Engineer: The target is a C_GCAxxG_C_C family redox protein from Bacillota: MENTTRAEQAVEYKRKCNCAQAVLLAFAPELGKSKEELMAVSSGFGSGMGGMEGTCGAFCGAVMALGMLNKSDKPSKMIAKDMMQEFKEMSGATICGDLKGIKTGKMLCSCDDCVRHGVEVLEKRLAEL

The starting design is a 63-residue minibinder: MMTENEKLAKELAEEYYEKVLEREENGETGNAFDYVMEELAEDFEGDAELIYLVHKFMMELDQ

Predicted starting complex, target first:
Amino acid sequence: MENTTRAEQAVEYKRKCNCAQAVLLAFAPELGKSKEELMAVSSGFGSGMGGMEGTCGAFCGAVMALGMLNKSDKPSKMIAKDMMQEFKEMSGATICGDLKGIKTGKMLCSCDDCVRHGVEVLEKRLAEL
Amino acid sequence: MMTENEKLAKELAEEYYEKVLEREENGETGNAFDYVMEELAEDFEGDAELIYLVHKFMMELDQ
């Protein structure tokens, strides 16, 4: 019987919600917030904030979760900086439209993989706190 | 006046937007648009102008 990773749970959530919502919901057990609150706060980040010009929603969801989970003395922005570099190395870019290739004609990262990468970079950092 | 590329892109946008509606009808309501954009980018890989125009017209339909 196969185990479902948090990354794969987020991919399943993405069928019913946007990338940011999906990543954030995958961390809901740790966040202690209602599903309704998590869905609302992340609702505007899908599709690169509605026009694919913004930062990947999956990465934004990871950063939102980071902010709520970081109980360490390290500033969340410094952790997010490292996460963004790792996400970029894994996914090829940070901007939604660049990931989907709407200007270049070449997709760099699938929707599901962007969600997986967002979860994975956050999990790595949480394990180090 | 629309160019030939814009006319083609508008026709394709209508075709691909039907895929969005089909996904939503089948219960994939959260991010169907993004999945269809992924399909578009794969189907027309390398044609940056066409992908850009189709995306633009799909955004108008997604009102």

Where does it sit?

Analyst: The binder's second helix runs past target Lys14, Ser47, Met52, Met107 and Ser110 to Asp112. Its third helix and the preceding loop meet the target loop from Ile102 to Gly105, and that helix also reaches Met52. All structures and outcomes here are computed predictions, not measurements, and real binding may differ.

Engineer: What does the first step, Glu45→Lys with Ile51→Val, do to the binder?

Analyst: It ranks worse than the start. Loop residue Glu45 grazes target Gly105 and Lys106, while Ile51, in the third helix, rests against Ile102 and Gly105. Lysine could be repelled by Lys106 and valine could leave a gap, but the variant cannot be placed reliably, so both are guesses.

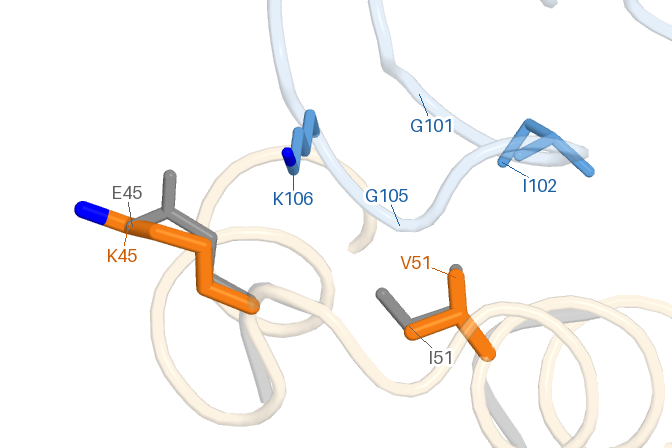
Ile51→Val and Glu45→Lys near target Ile102, Gly105 and Lys106, with old side chains gray, new ones orange and target residues blue. Only one of the repeated predictions is pictured each time, with dashes for its possible hydrogen bonds; only those that persist from model to model count as bonds in the text.

Engineer: What about Ile51→Leu with Tyr52→Glu?

Analyst: The ranking hardly moves, so the start stays. Leucine keeps isoleucine's contacts, suggesting that a similar hydrocarbon fits. Its helix neighbor, Tyr52, only brushes target Ile102, whereas glutamate lies against Lys103 and forms a backbone hydrogen bond with Ile102, without evident benefit.

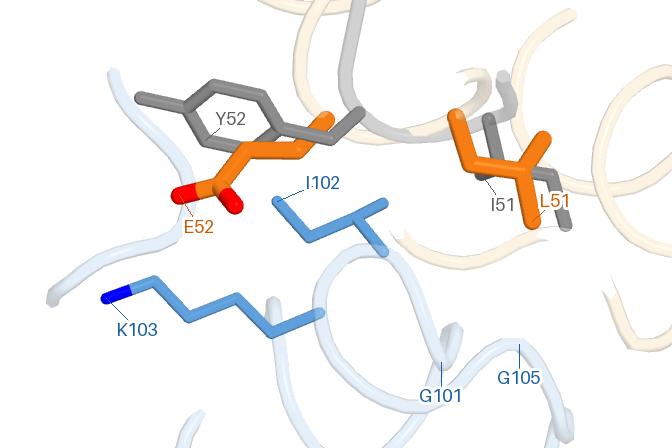
Ile51→Leu and Tyr52→Glu beside target Ile102, Lys103 and Gly105.

Engineer: And Met37→Asp, Gly46→Leu and Asp47→Trp?

Analyst: The calculation strongly disfavors them and finds no dependable placement. Binder Met37, in the second helix, leans on target Met52, where a charge probably fits poorly. In the loop, Gly46 shares a backbone hydrogen bond with target Gly105, which leucine might distort, and Asp47 has no lasting contact. Any of the three could be responsible.

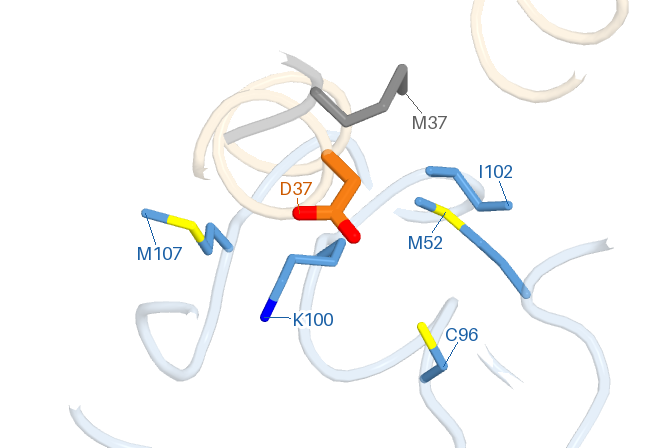
Met37→Asp, overlaid on the earlier design's pose, near target Met52, Lys100 and Ile102.

Engineer: How do Thr3→Ser, Asp34→Thr and His55→Tyr fare?

Analyst: They rank about level with the start and are dropped. Loop position 3 stays off the interface. In the second helix, Thr34 retains aspartate's hydrogen bond to target Ser47, but its packing shifts to Lys100 and Cys111. In the third, Tyr55 keeps histidine's contact with target Met52, adds Ile102 and bonds to the Gly51 backbone. Binder Tyr52 gains packing while Tyr35 loses some, so the changes may cancel.

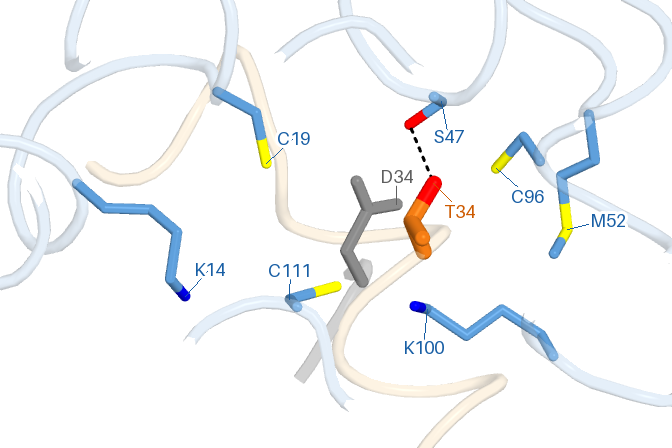
Asp34→Thr among target Ser47, Lys100 and Cys111.

Engineer: What comes of Glu28→Gln with Thr29→Trp?

Analyst: Predicted binding is essentially unchanged, and the start remains. Both sit where the second helix begins. Position 28 skims target Arg15 either way, and tryptophan loses threonine's faint contact with Arg15 and Lys16, leaving its large ring without a steady partner.

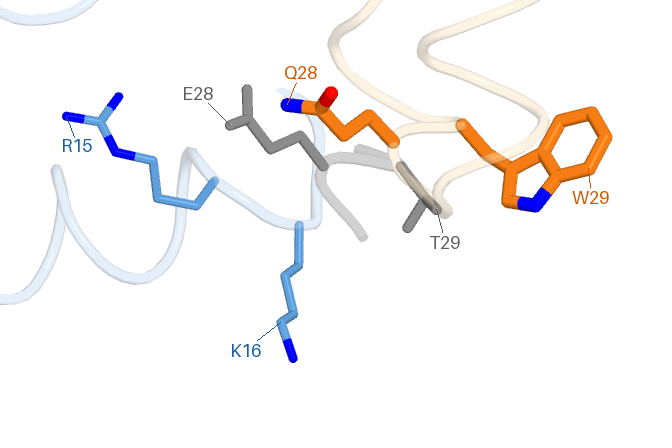
Glu28→Gln and Thr29→Trp near target Arg15 and Lys16.

Engineer: What about Glu38→Met, Ala48→Ser and Met59→Tyr?

Analyst: That variant ranks far worse, and its position on the target is uncertain. Glu38, in the second helix, lies against target Met107, Ser110 and Cys111 and hydrogen-bonds to the Cys111 backbone, a bond methionine is poorly suited to replace. In the third helix, Ala48 meets target Thr104 and Met59 grazes Gly50 and Gly51, so added polarity or bulk there could also hurt.

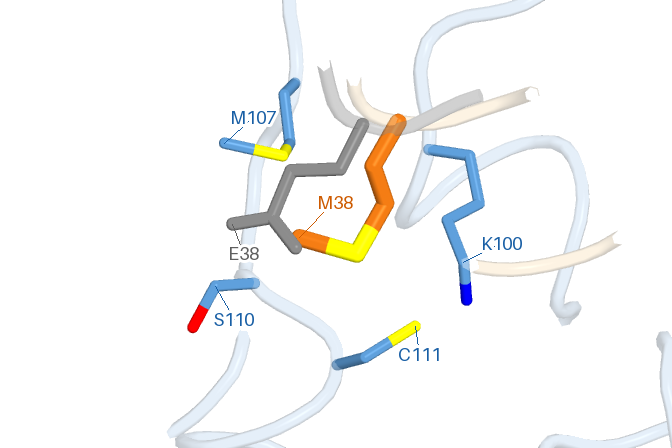
Glu38→Met beside target Met107, Ser110 and Cys111.

Engineer: And Gly30→Ala, Ala41→Val and Tyr52→Glu?

Analyst: This combination ranks better and becomes the best design so far. In the second helix, two glancing contacts turn into packing: Ala30 on target Cys17, and Val41 on Lys106 and Met107. Slightly larger nonpolar groups plausibly fill spare room, and alanine suits a helix better than glycine. Binder Glu52 again meets target Lys103. Elsewhere, binder Asn31 gains a bond to the Cys17 backbone and Glu38 reaches target Lys100, though Asn31 and Tyr35 each lose some packing. No mutation can take sole credit.

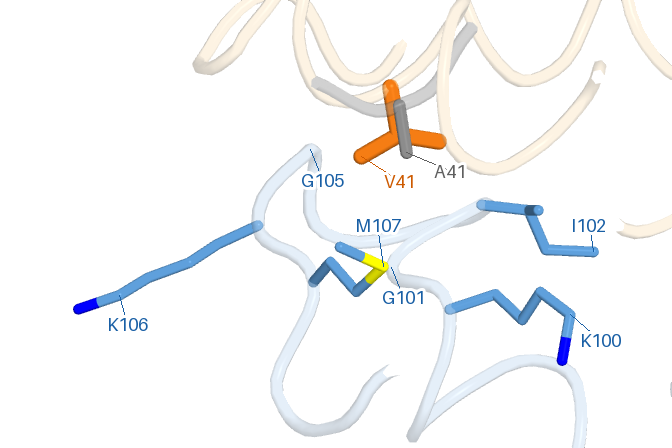
Ala41→Val near target Lys100, Lys106 and Met107.

Engineer: Building on that, what do Asn31→Ser and His55→Phe do?

Analyst: The result is expected to be a stronger binder, and both carry forward. In the second helix, Asn31 hydrogen-bonds to the target backbone at Lys14 and Cys17, while serine does so at Lys14 and Arg15. Phe55 covers target Met52 and Ile102 as histidine does, and its nonpolar ring may suit them better. Binder Glu52 also gains a salt bridge to Lys103, and Tyr35 trades a hydrogen bond to target Lys14 for packing on Lys14 and Cys111. Either mutation could account for the gain.

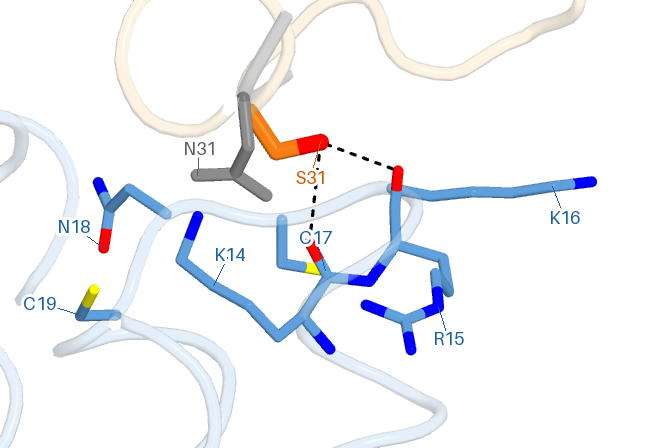
Asn31→Ser alongside target Lys14, Arg15 and Cys17.

Engineer: How about Thr29→Lys with Asp47→Glu?

Analyst: The pair is favored by the calculation and joins the best design so far. Neither helix position 29 nor loop position 47 touches the target consistently, before or after, and binder Tyr35 and Val41 lose some packing. The contacts don't explain this gain.

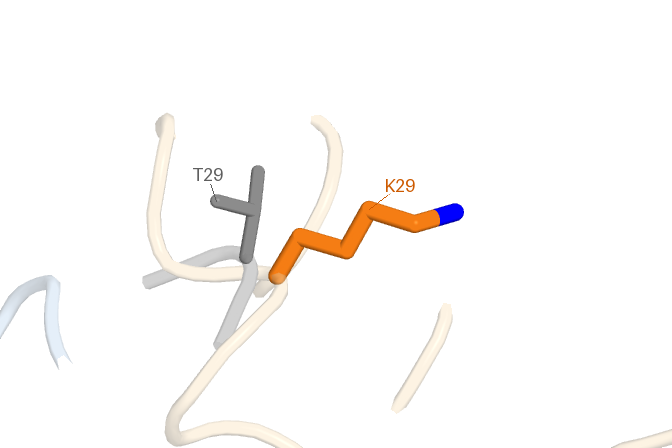
Thr29→Lys, with no target residue near enough to draw.

Engineer: What happens with Ser31→Val, Gly46→Gln and Ile51→Phe?

Analyst: A much weaker binder is expected, with no trustworthy arrangement of the complex. Valine lacks the hydroxyl with which Ser31 can bond to the target's Arg15 backbone. Glutamine may strain the loop bonded to target Gly105, and phenylalanine may crowd the spot Ile51 fills against Ile102 and Gly105. These possible causes can't be separated.

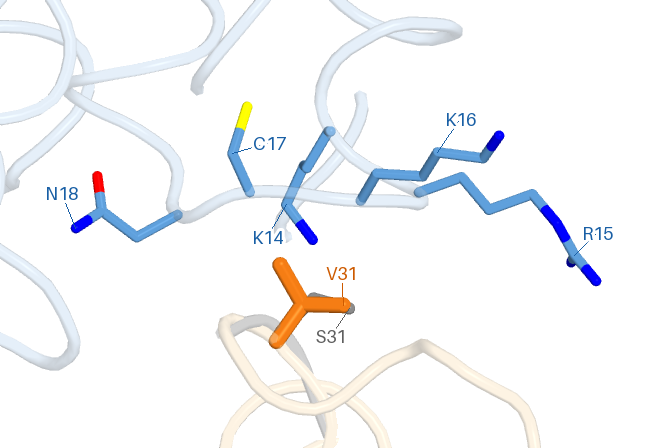
Ser31→Val near target Lys14, Arg15 and Lys16.

Engineer: And Gly27→Asp, Glu28→Trp and Tyr35→Asp?

Analyst: They rank worse than the best design so far. Loop position 27 stays marginal, while Trp28 settles against target Arg15, which glutamate only skims. In the second helix, Asp35 forms a salt bridge with target Lys14, replacing tyrosine's packing on Lys14 and Asp112 and its hydrogen bond to Asp112. Binder Asp34 loses its own bridge to Lys14, and Ser31 its bond to Arg15, so the new charge pair seems a poor trade.

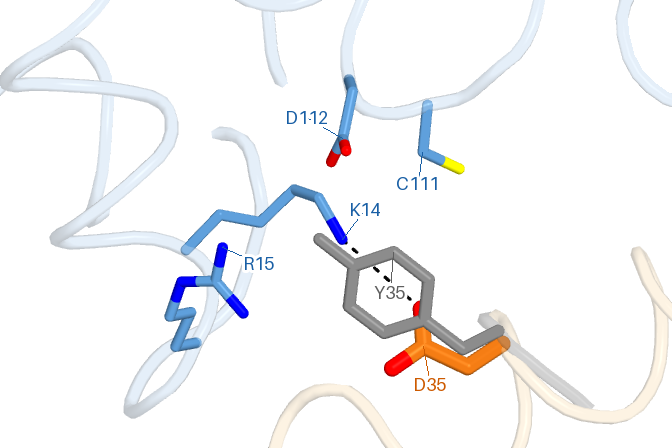
Tyr35→Asp among target Lys14, Cys111 and Asp112.

Engineer: What about Ala30→Trp, Tyr35→Lys and Val41→His?

Analyst: This step is heavily disfavored, and the new contacts can't be determined. Tryptophan may be too large where Ala30 meets target Cys17. Lysine removes the ring lying on target Lys14 and Asp112, and histidine puts a polar group where Val41 meets Met107.

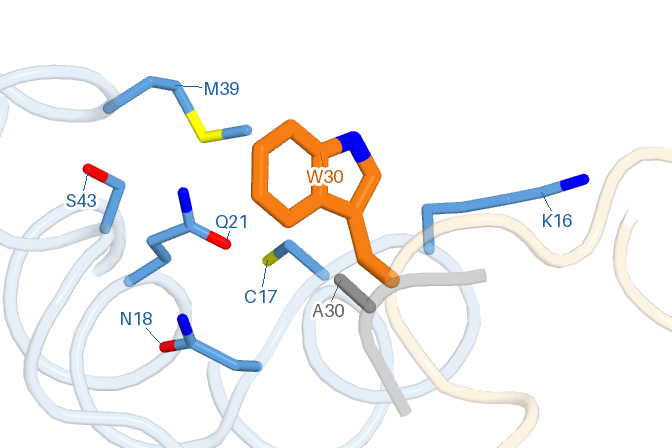
Ala30→Trp near target Lys16, Cys17 and Asn18.

Engineer: How do Tyr35→His, Glu38→Val and Met59→Ile compare?

Analyst: They are expected to give a weaker binder. His35 bonds to the target's Lys14 backbone but gives up tyrosine's hold on Asp112. Val38 still touches target Lys100 and Met107 but loses Ser110 and Cys111, hydrogen bond included. Position 59 remains peripheral. Despite new contacts from binder Ser31 and Asp34, the Asp34 salt bridge and Glu42's packing on Met107 also disappear, and the losses probably dominate.

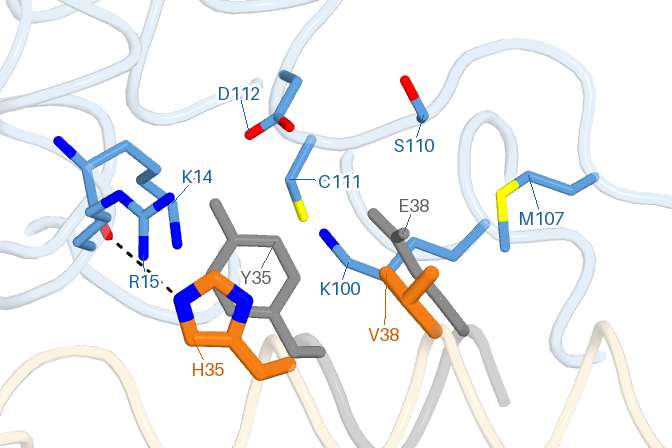
Glu38→Val and Tyr35→His near target Lys14, Met107, Cys111 and Asp112.

Engineer: And Glu25→Ala with Met37→Val?

Analyst: The calculation has no clear preference, so neither is kept. Position 25, in the first helix, stays off the target. Val37 rests on target Met52 as methionine does, suggesting a smaller nonpolar group suffices. Added packing from binder Val41 and Met59 brings no apparent advantage.

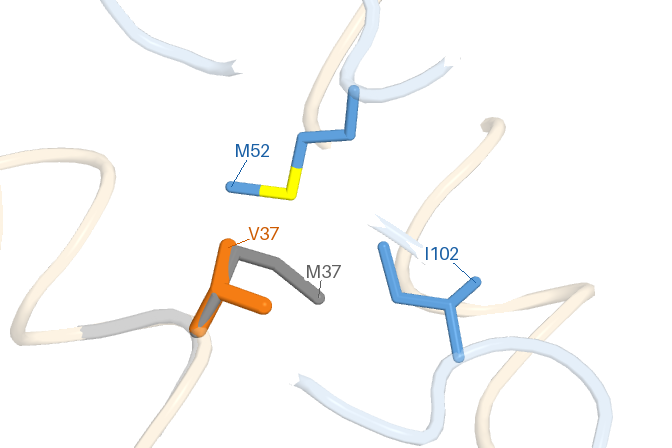
Met37→Val beside target Met52 and Ile102.

Engineer: What do Leu50→Ile, Glu52→Tyr and Met59→Gln do?

Analyst: These third-helix mutations rank about the same and are not adopted. Position 50 has no stable contact, and 59 still grazes target Gly50 and Gly51. Restoring Tyr52 exchanges the salt bridge with target Lys103 for packing on Ile102 and Lys103, so that bridge appears dispensable.

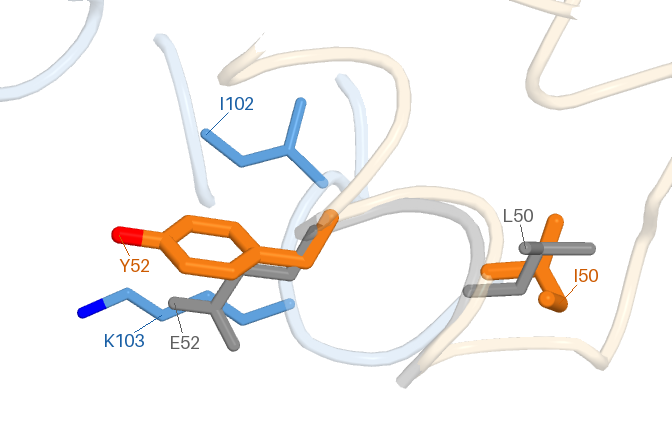
Glu52→Tyr and Leu50→Ile with target Ile102 and Lys103.

Engineer: How about Glu18→Ala with Glu42→Lys?

Analyst: Expected binding is much the same, so the best design so far stands. Position 18, in the first helix, doesn't engage the target. In the second, Lys42 lies against target Met107 just as glutamate does, suggesting that the side chain's hydrocarbon stretch matters more than its charge.

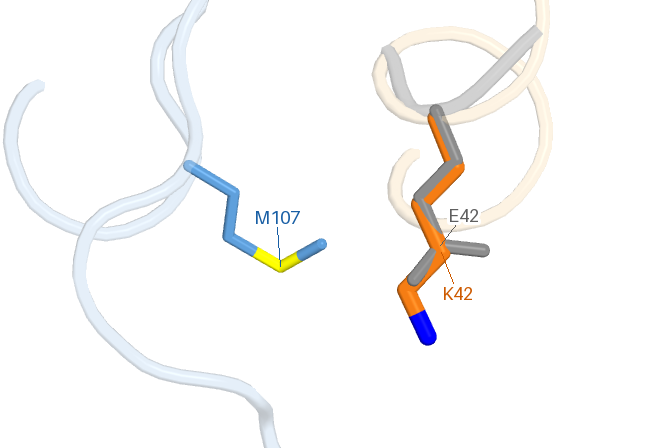
Glu42→Lys next to target Met107.

Engineer: Which design is best overall?

Analyst: The one carrying Thr29→Lys, Gly30→Ala, Asn31→Ser, Ala41→Val, Asp47→Glu, Tyr52→Glu and His55→Phe. It ranks far better than the start and has a confidently predicted interface: MMTENEKLAKELAEEYYEKVLEREENGEKASAFDYVMEELVEDFEGEAELIELVFKFMMELDQ

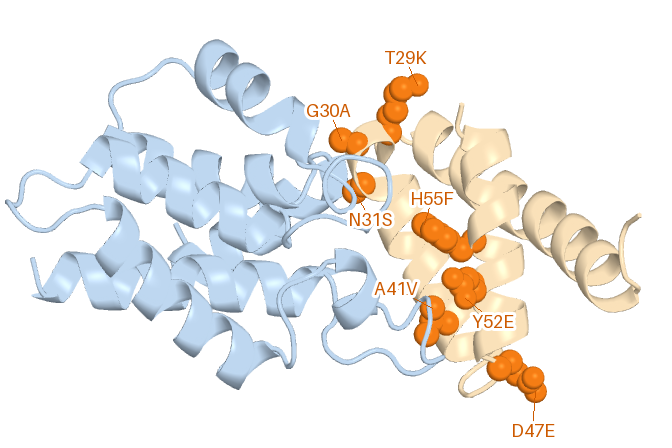
The whole final complex, with the target pale blue, the binder pale orange and side chains that differ from the start as orange spheres.

Engineer: So what does this target want from a binder?

Analyst: The predictions favor nonpolar packing combined with well-placed hydrogen bonds, though the mutations come in groups, so individual preferences are inferred. Binder Phe33, methionine or valine at 37, and Phe55 cover target Met52. Isoleucine or leucine at 51 meets target Ile102, while compact Ala30 and Val41 fit against Cys17 and Met107.

For polar contacts, the predictions favor binder Ser31 at the target's Arg15 backbone, Asp34 at Lys14 and Ser47, Tyr35 at Asp112, Glu38 at the Cys111 backbone and Gly46 at Gly105. Binder position 42 accepts either charge, and 52 accepts glutamate or tyrosine.

The disfavored variants suggest avoiding a charge at 37, bulky rings at 30 or 51, and replacement of binder Tyr35, Glu38 or Gly46.